Editing an antibody Fv against a Paenibacillus LexA family protein

The target was a LexA family protein from an unclassified Paenibacillus, possibly a single domain of it. Its site comprised several helices and a connecting loop.

Target sequence: MGERQQAIIKFIAKYKTEHGYPPSNREIQAAVGLASVSTVNGHIDRLEKNGFITRKTDSPRTITLTDKGLTAAQ

Starting Fv: VH: QVQLVQSGAEVKKPGSSVKVSCKVSGGTLNEHTINWVRQAPGQGLEWMGRILPFIDLSNYAQKFQGRVTITADESTSTAYMELSSLRSEDTAVYYCARLDPEINREIWGQGTMVTVSS VL: DIQMTQSPSSLSASVGDRVTITCQASQDVYNLLNWYQHKPGKAPNLLISDASRLHTGVPSRFSGSGSGTHFTFTISSLQPEDIATYYCQHDYDFSRKTFGQGTKLEIK

The two are predicted to dock like this:
Amino acid sequence: MGERQQAIIKFIAKYKTEHGYPPSNREIQAAVGLASVSTVNGHIDRLEKNGFITRKTDSPRTITLTDKGLTAAQ
Amino acid sequence: QVQLVQSGAEVKKPGSSVKVSCKVSGGTLNEHTINWVRQAPGQGLEWMGRILPFIDLSNYAQKFQGRVTITADESTSTAYMELSSLRSEDTAVYYCARLDPEINREIWGQGTMVTVSS
Amino acid sequence: DIQMTQSPSSLSASVGDRVTITCQASQDVYNLLNWYQHKPGKAPNLLISDASRLHTGVPSRFSGSGSGTHFTFTISSLQPEDIATYYCQHDYDFSRKTFGQGTKLEIK
């Protein structure tokens, strides 16, 4: 898992703790400093494929960290 | 609307340090990457580094490694860039910037002129 | 750091001309390439991200293309307000970013 994906996972965990719900992809974009949300979407796809998160397709604010994801966020 | 408000112009001597502030007005600091960019007179834009405040992670351009420190203070919603061992070639306008995802545009501070002269 | 080389360094063109600026990366940056406009006395302005994605409020005469190591930025019909220096910047490396040296655009 690359440094950018690590930062994304840490942000998802911290955002959920502070707000009580998951961040949107645009909020992730701003947090990790990417000029394009499409790049964020690609990272989210890979994190899901590799078992760090689950989500509902095409539904905002549905990202949930798996146990693997929670361990990686530490 | 969110604004980035920077500290005022500074005149510094060679060998000293400068610390430029960047206050987030109308929004929060913690959930956005803050980039620092400078431009010396007659020169192009130069990326200096950035901070991800939510994990307190800073990264610097190789040219500035060892001389620059970028920090954030969530309690005051202010980011800082400190450049040490100043030389005349560090004379420049220094900017902070971040993305505003709601309008899909970057927001830039007004710039801070730092003049290094003996 | 990834080096970004722009061509040309400066350029003069007439209102209504098509203007093209190129950017070469020292290694593959995929499509993670931004274009900035910088006018004297103003903050830089992000025009294009992801090589070709226009940001909100950017006029449609601006466009970008390319991937890998070679990128182009085009103004389809130059306007007087387009006098500026234009920069490419990669967004590929998480830890470090680099601007190109800039292309100064002037009106004849």
């Amino acid at each position: 898992m690359g440094e950018r994906q690590q930062a994304i996972i840490k942000f998802i965990a911290k955002y959920k703790t502070e707000h009580g719900y998951p961040p949107s992809n645009r909020e992730i974009q701003a947090a990790v400093g990417l000029a394009s949300v499409s790049t964020v979407n690609g990272h989210i796809d890979r994190l899901e494929k590799n078992g760090f998160i689950t989500r509902k397709t095409d539904s905002p604010r549905t990202i949930t960290l798996t146990d693997k994801g929670l361990t990686a966020a530490q | 609307q969110v604004q980035l408000v920077q500290s005022g112009a500074e005149v510094k001597k060679p060998g000293s340090s400068v610390k430029v502030s960047c206050k987030v007005s109308g929004g929060t600091l913690n959930e956005h990457t803050i980039n620092w960019v400078r431009q010396a007179p007659g020169q192009g834009l130069e990326w200096m580094g950035r901070i991800l405040p939510f994990i307190d992670l800073s990264n610097y351009a190789q040219k500035f490694q060892g001389r620059v420190t970028i920090t954030a203070d969530e309690s005051t919603s202010t980011a800082y860039m400190e450049l040490s061992s100043l030389r005349s070639e560090d004379t420049a306008v220094y900017y902070c910037a971040r993305l505003d995802p709601e309008i899909n545009r970057e927001i830039w501070g007004q710039g801070t002129m730092v003049t290094v002269s003996s | 750091d990834i080096q970004m080389t722009q061509s040309p360094s400066s350029l003069s063109a007439s209102v209504g001309d098509r203007v093209t600026i190129t950017c070469q990366a020292s290694q593959d940056v995929y499509n993670l390439l931004n274009w900035y406009q910088h006018k004297p006395g103003k903050a830089p302005n992000l025009l294009i991200s992801d090589a070709s994605r226009l940001h909100t409020g950017v006029p449609s005469r601006f466009s970008g293309s390319g991937s890998g190591t070679h990128f182009t930025f085009t103004i389809s019909s130059l306007q007087p307000e387009d006098i500026a220096t234009y920069y490419c910047q990669h967004d590929y490396d998480f830890s470090r970013k680099t601007f190109g040296q800039g292309t100064k655009l002037e009106i004849k």

All structures and binding changes were computed from predicted interfaces, not measured. Binder residues are marked heavy or light and numbered sequentially along each chain; all others are the target's.

1. Heavy L52K replaced a leucine that grazed target Ala7, Ala31 and Val32. Introduced into the starting design, it produced a large predicted loss in binding and was dropped. No reliable pose emerged, perhaps because this nonpolar patch could not accommodate a charge.

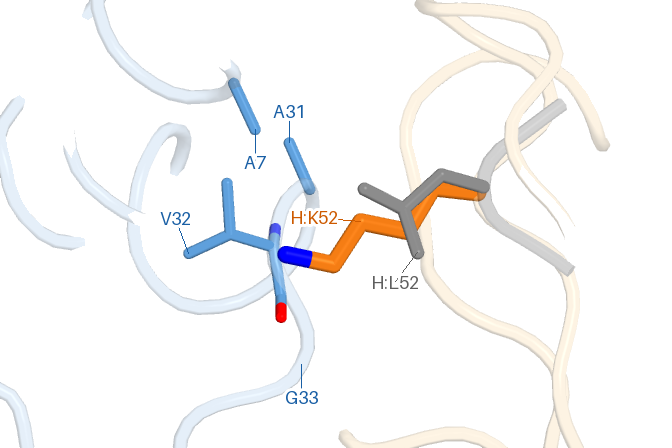
Heavy L52K laid onto the earlier pose by target Ala7, Ala31 and Val32, with the old side chain gray, the new one orange and target residues blue. Only one of the repeated predictions is pictured each time, with dashes for its possible hydrogen bonds; the text follows the consensus of the predictions, so the two can differ.

2. Heavy F54Y added a hydroxyl to the CDR-H2 ring resting on target Phe11, Lys14 and Ala31. With this edit, predicted affinity held about steady, and phenylalanine stayed. Tyrosine reached Tyr15 and hydrogen-bonded to Glu18 but left Ala31, so gains and losses may have cancelled.

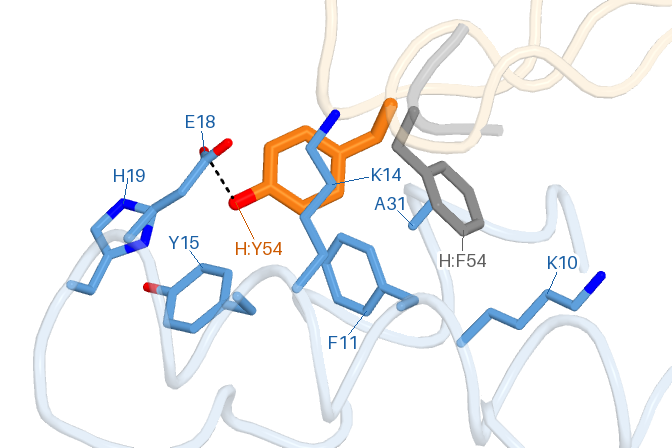
Heavy F54Y with target Phe11, Lys14, Tyr15 and Glu18.

3. Heavy F54L replaced the same ring with a smaller, branched side chain. In that event, affinity was expected to increase, and the mutant became the working design. Leucine lay against Phe11, Lys14 and Tyr15, while heavy Ile55 gained Phe11 and Lys14, suggesting that the loop fitted this helix more closely.

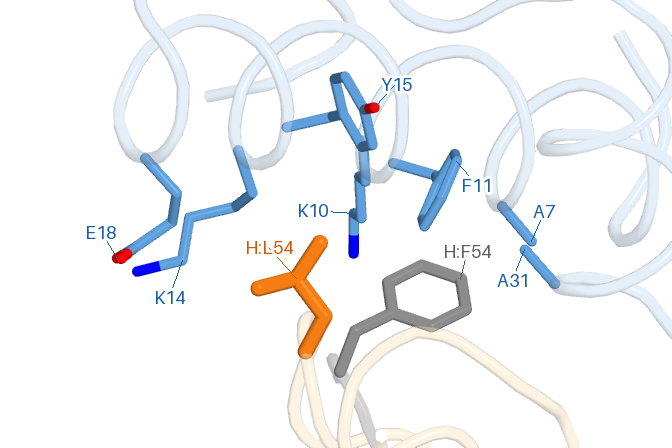
Heavy F54L with target Phe11, Lys14 and Tyr15.

4. Heavy L52Y + light Y92S + light K97R changed residues that, respectively, touched Ala31, made a backbone hydrogen bond to Arg4 and brushed Gly33. In the working design, they produced a large predicted loss and were discarded. Heavy Tyr52 reached Arg4, Ala7 and Val32, but light Ser92 lost contact, and light Arg97 and heavy Arg50 sat near Arg4. Repulsion or crowding may have contributed.

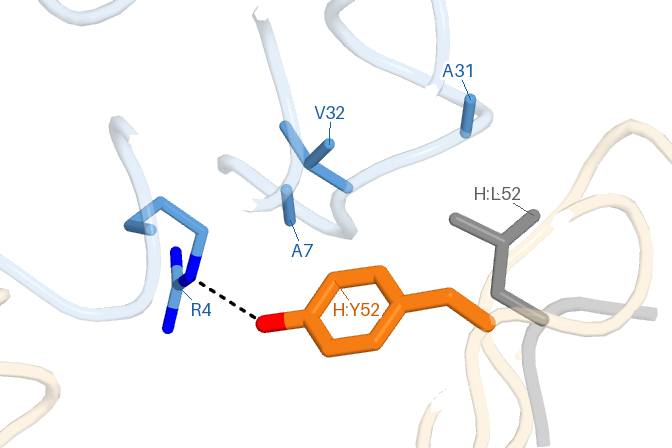
Heavy L52Y with target Arg4, Ala7 and Val32.

5. Heavy L99Y + light D50I + light D91W altered a leucine on Gln29 and Ala35 and aspartates hydrogen-bonded to Ser36 and, by backbone, Arg4. So modified, the binder fell sharply in predicted affinity, and the edits were dropped. It moved to Asp67, Leu70, Thr71, Ala72 and Gln74, possibly because the bulkier, less polar surface no longer suited the original site.

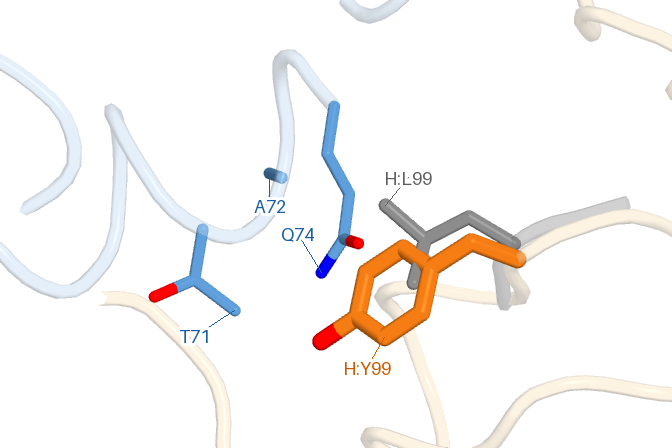
Heavy L99Y with target Thr71, Ala72 and Gln74, the old binder laid onto the new pose.

6. Heavy I55W + heavy N104F + light R53W replaced an isoleucine against Ala7, Lys10, Phe11 and Lys14, and two residues skimming the stretch from Ala35 to Ser38. Affinity was expected to decrease greatly, so the working design stood. The mutant could not be placed reliably; the large rings may not have fitted.

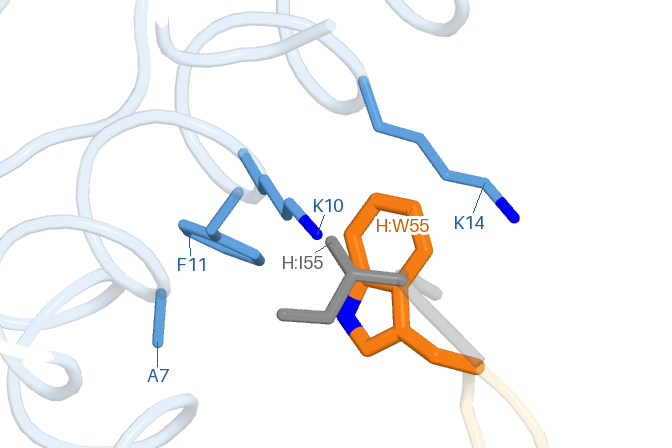
Heavy I55W with target Ala7, Lys10, Phe11 and Lys14.

7. Heavy E31T + T33S + L99I changed a glutamate on Phe11, Tyr15 and His19, a threonine bonded to the Ala30 and Ala31 backbone, and the leucine on Gln29 and Ala35. Together they produced a predicted gain in binding and were carried forward. Heavy Thr31 kept both aromatic contacts, heavy Ser33 still bonded to both alanines, and heavy Ile99 shifted to Gly33. Removing a charge near target Glu18 may have helped, but no edit was isolated.

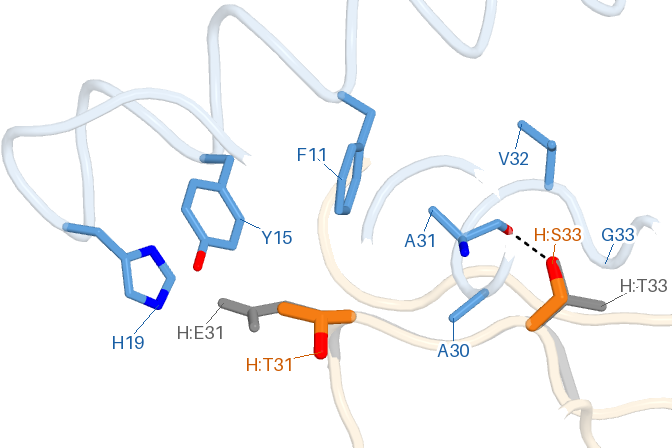
Heavy E31T + T33S with target Phe11, Tyr15, Ala30 and Ala31.

8. Heavy S33G + heavy P101A + light D91G trimmed that serine, a CDR-H3 proline on Arg26, Gln29 and Ala30, and an aspartate contacting Arg4, Leu34 and Ala35. Through these edits predicted affinity fell, and none was kept. In a different pose, heavy Gly33 bonded to Gln74, light Gly91 bonded to Asp67, and heavy Ala101 had no lasting partner. The original site had probably lost too many anchors.

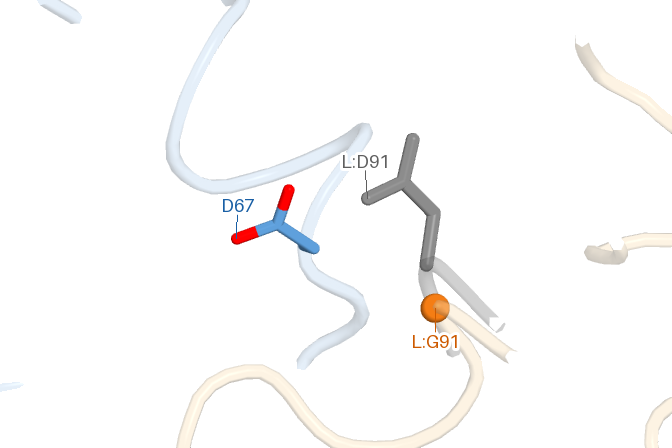
Light D91G with target Asp67, the old binder laid onto the new pose.

9. Heavy L54T shortened the leucine now lying across Phe11, Lys14, Tyr15 and Glu18. In this case affinity was expected to decrease steeply, and leucine stayed. Threonine retained only Phe11 packing and a backbone hydrogen bond to Lys14, while heavy Thr31 lost both aromatic contacts. The patch apparently needed a larger nonpolar side chain.

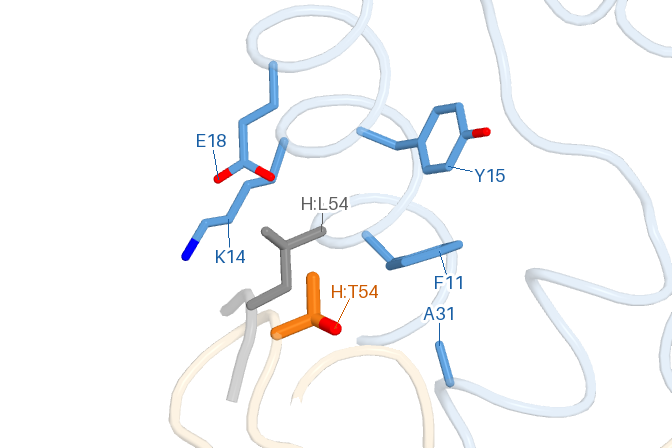
Heavy L54T with target Phe11, Lys14, Tyr15 and Glu18.

10. Heavy I55A cut back the isoleucine touching Ala7, Lys10 and Phe11. Introduced into the working design, it produced a large predicted loss and was rejected. Alanine reached only Lys10. New contacts elsewhere, including a salt bridge from light Asp91 to Arg4, seemingly could not replace the hydrophobic packing.

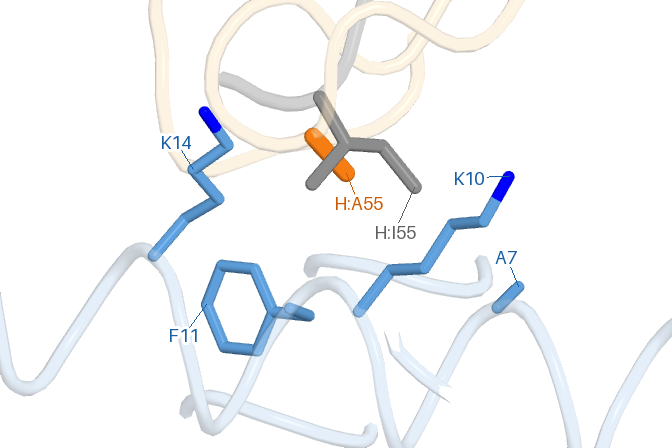
Heavy I55A with target Ala7, Lys10 and Phe11.

11. Light L32Y enlarged a CDR-L1 leucine resting on Thr39. With the binder so modified, predicted affinity held roughly steady, and the working design was unchanged. Tyrosine kept Thr39, added Leu34 and hydrogen-bonded to His43, while light Asp91 formed a salt bridge with Arg4. The cost of burying polar groups may have offset these contacts.

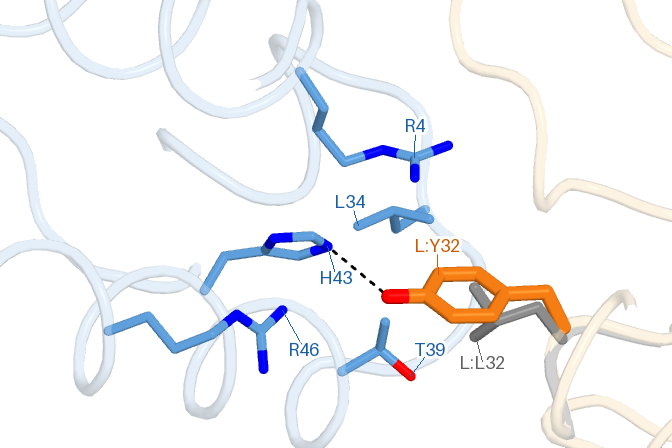
Light L32Y with target Leu34, Thr39 and His43.

12. Heavy I103L + heavy N104D + light L32Y combined that edit at the Thr39 contact with changes to two CDR-H3 residues lacking stable target contacts. Affinity was expected to increase, and all three entered the working design. Light Tyr32 made its earlier contacts and also touched Arg4; heavy Leu103 remained unengaged, and heavy Asp104 only grazed Ala35. Since tyrosine alone had been neutral, one or both heavy edits probably mattered, though the contacts did not show how.

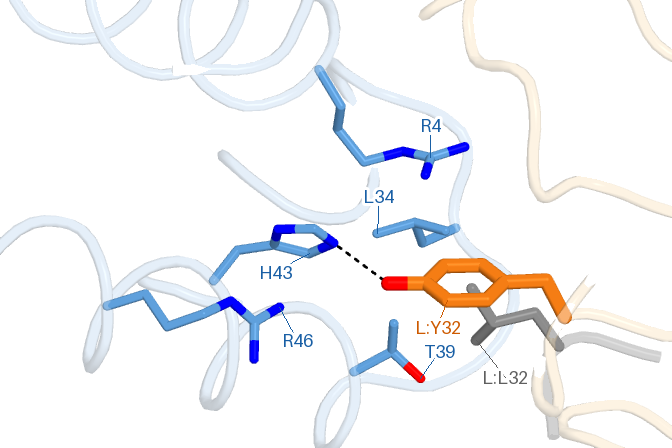
Light L32Y with target Arg4, Leu34, Thr39 and His43.

13. Heavy T31S + L52N + I99L changed the threonine on Phe11 and Tyr15, the leucine on Ala31, and the isoleucine on Gly33 and Ala35. The combination produced a large predicted loss and was dropped. Heavy Ser31 left the aromatic pair, heavy Asn52 bonded to the Ala31 backbone, and heavy Leu99 touched Gln29 and Ala35. Reduced nonpolar packing was a plausible cause, along with lost light-chain bonds to His43 and Ser36.

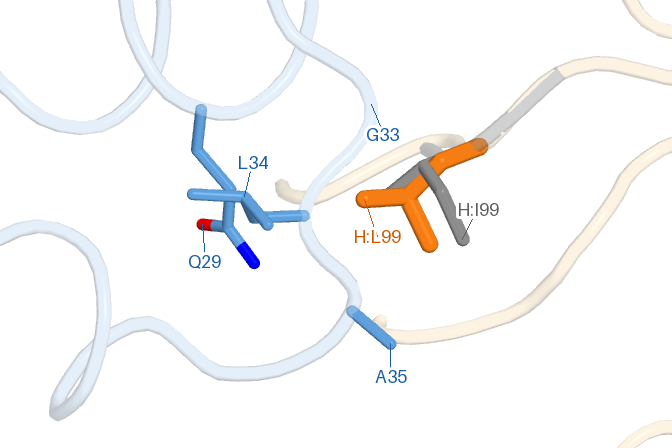
Heavy I99L with target Gln29, Gly33 and Ala35.

14. Heavy L57G + light Y32H + light Y92E replaced a leucine brushing Ala7, the tyrosine on Arg4, Leu34, Thr39 and His43, and a tyrosine whose backbone bonded to Arg4. Through these edits predicted affinity fell, and they were set aside. Light Glu92 gained a salt bridge to Arg4, but light His32 held only Thr39, and light Asp50 and light Arg53 lost hydrogen bonds. Those losses probably outweighed the new charge pair.

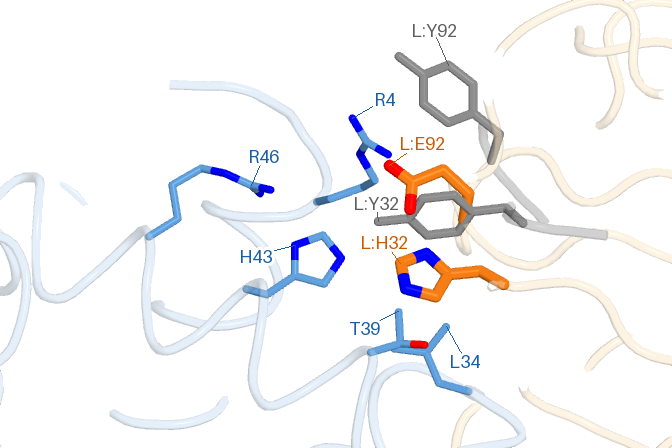
Light Y32H + Y92E with target Arg4, Leu34, Thr39 and His43.

15. Heavy T31P + heavy I99F + light R53W changed the threonine on Phe11 and Tyr15, the isoleucine on Gly33 and Ala35, and an arginine hydrogen-bonded to Ala35 and Ser36. Affinity was expected to decrease greatly, and the edits were not kept. Heavy Pro31 traded Tyr15 for Glu27 and Ala31, heavy Phe99 touched Gln29 and Ala35, and light Trp53 merely brushed Ala35. Losing the arginine's bonds may have hurt, but the effects could not be separated.

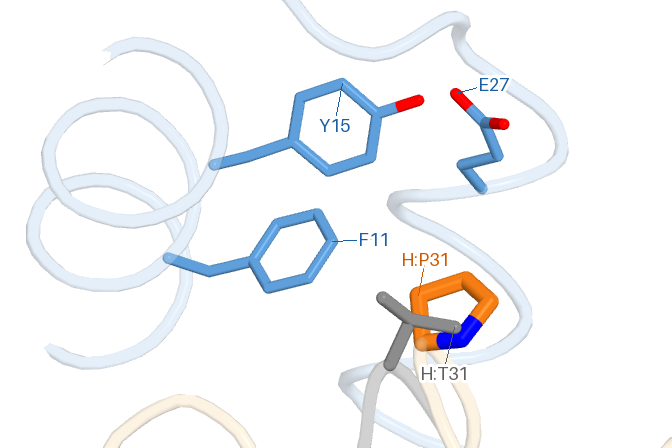
Heavy T31P with target Phe11, Tyr15 and Glu27.

The best design was mutant 12, predicted to bind far better than the start. It carried heavy E31T + T33S + F54L + L99I + I103L + N104D and light L32Y.

Final Fv: VH: QVQLVQSGAEVKKPGSSVKVSCKVSGGTLNTHSINWVRQAPGQGLEWMGRILPLIDLSNYAQKFQGRVTITADESTSTAYMELSSLRSEDTAVYYCARIDPELDREIWGQGTMVTVSS VL: DIQMTQSPSSLSASVGDRVTITCQASQDVYNYLNWYQHKPGKAPNLLISDASRLHTGVPSRFSGSGSGTHFTFTISSLQPEDIATYYCQHDYDFSRKTFGQGTKLEIK

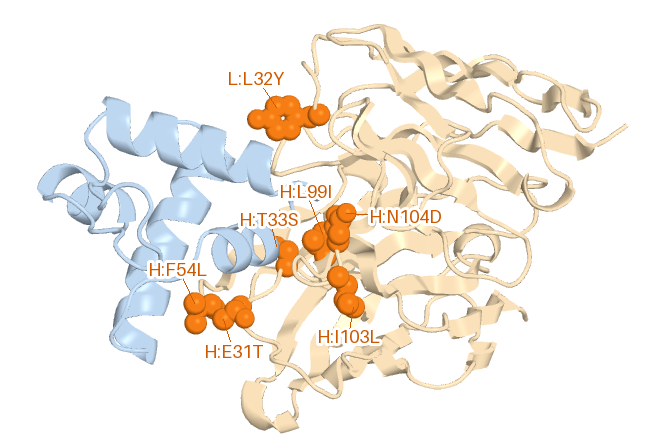
The final complex, with the target pale blue, the binder pale orange and side chains differing from the start as orange spheres.

The predictions most clearly favored hydrophobic CDR-H2 packing on the target helix from Ala7 to Glu18. Leucine suited heavy 54 better than an aromatic ring or threonine, heavy 55 preferred isoleucine to alanine, and heavy 52 did best as leucine. Evidence from combined edits, which was less certain, favored heavy Thr31 on Phe11 and Tyr15, a small hydroxyl at heavy 33 for the Ala31 backbone, heavy Ile99 on the target loop and heavy Pro101 by Arg26. On the light chain, it favored polar partners: light Asp50 and light Arg53 for Ser36, light Asp91 for Arg4, and light Tyr32 for His43 when accompanied by heavy Leu103 and heavy Asp104. The predictions disfavored lysine at heavy 52, added positive charge near Arg4, and enlarging or stripping several interface side chains at once.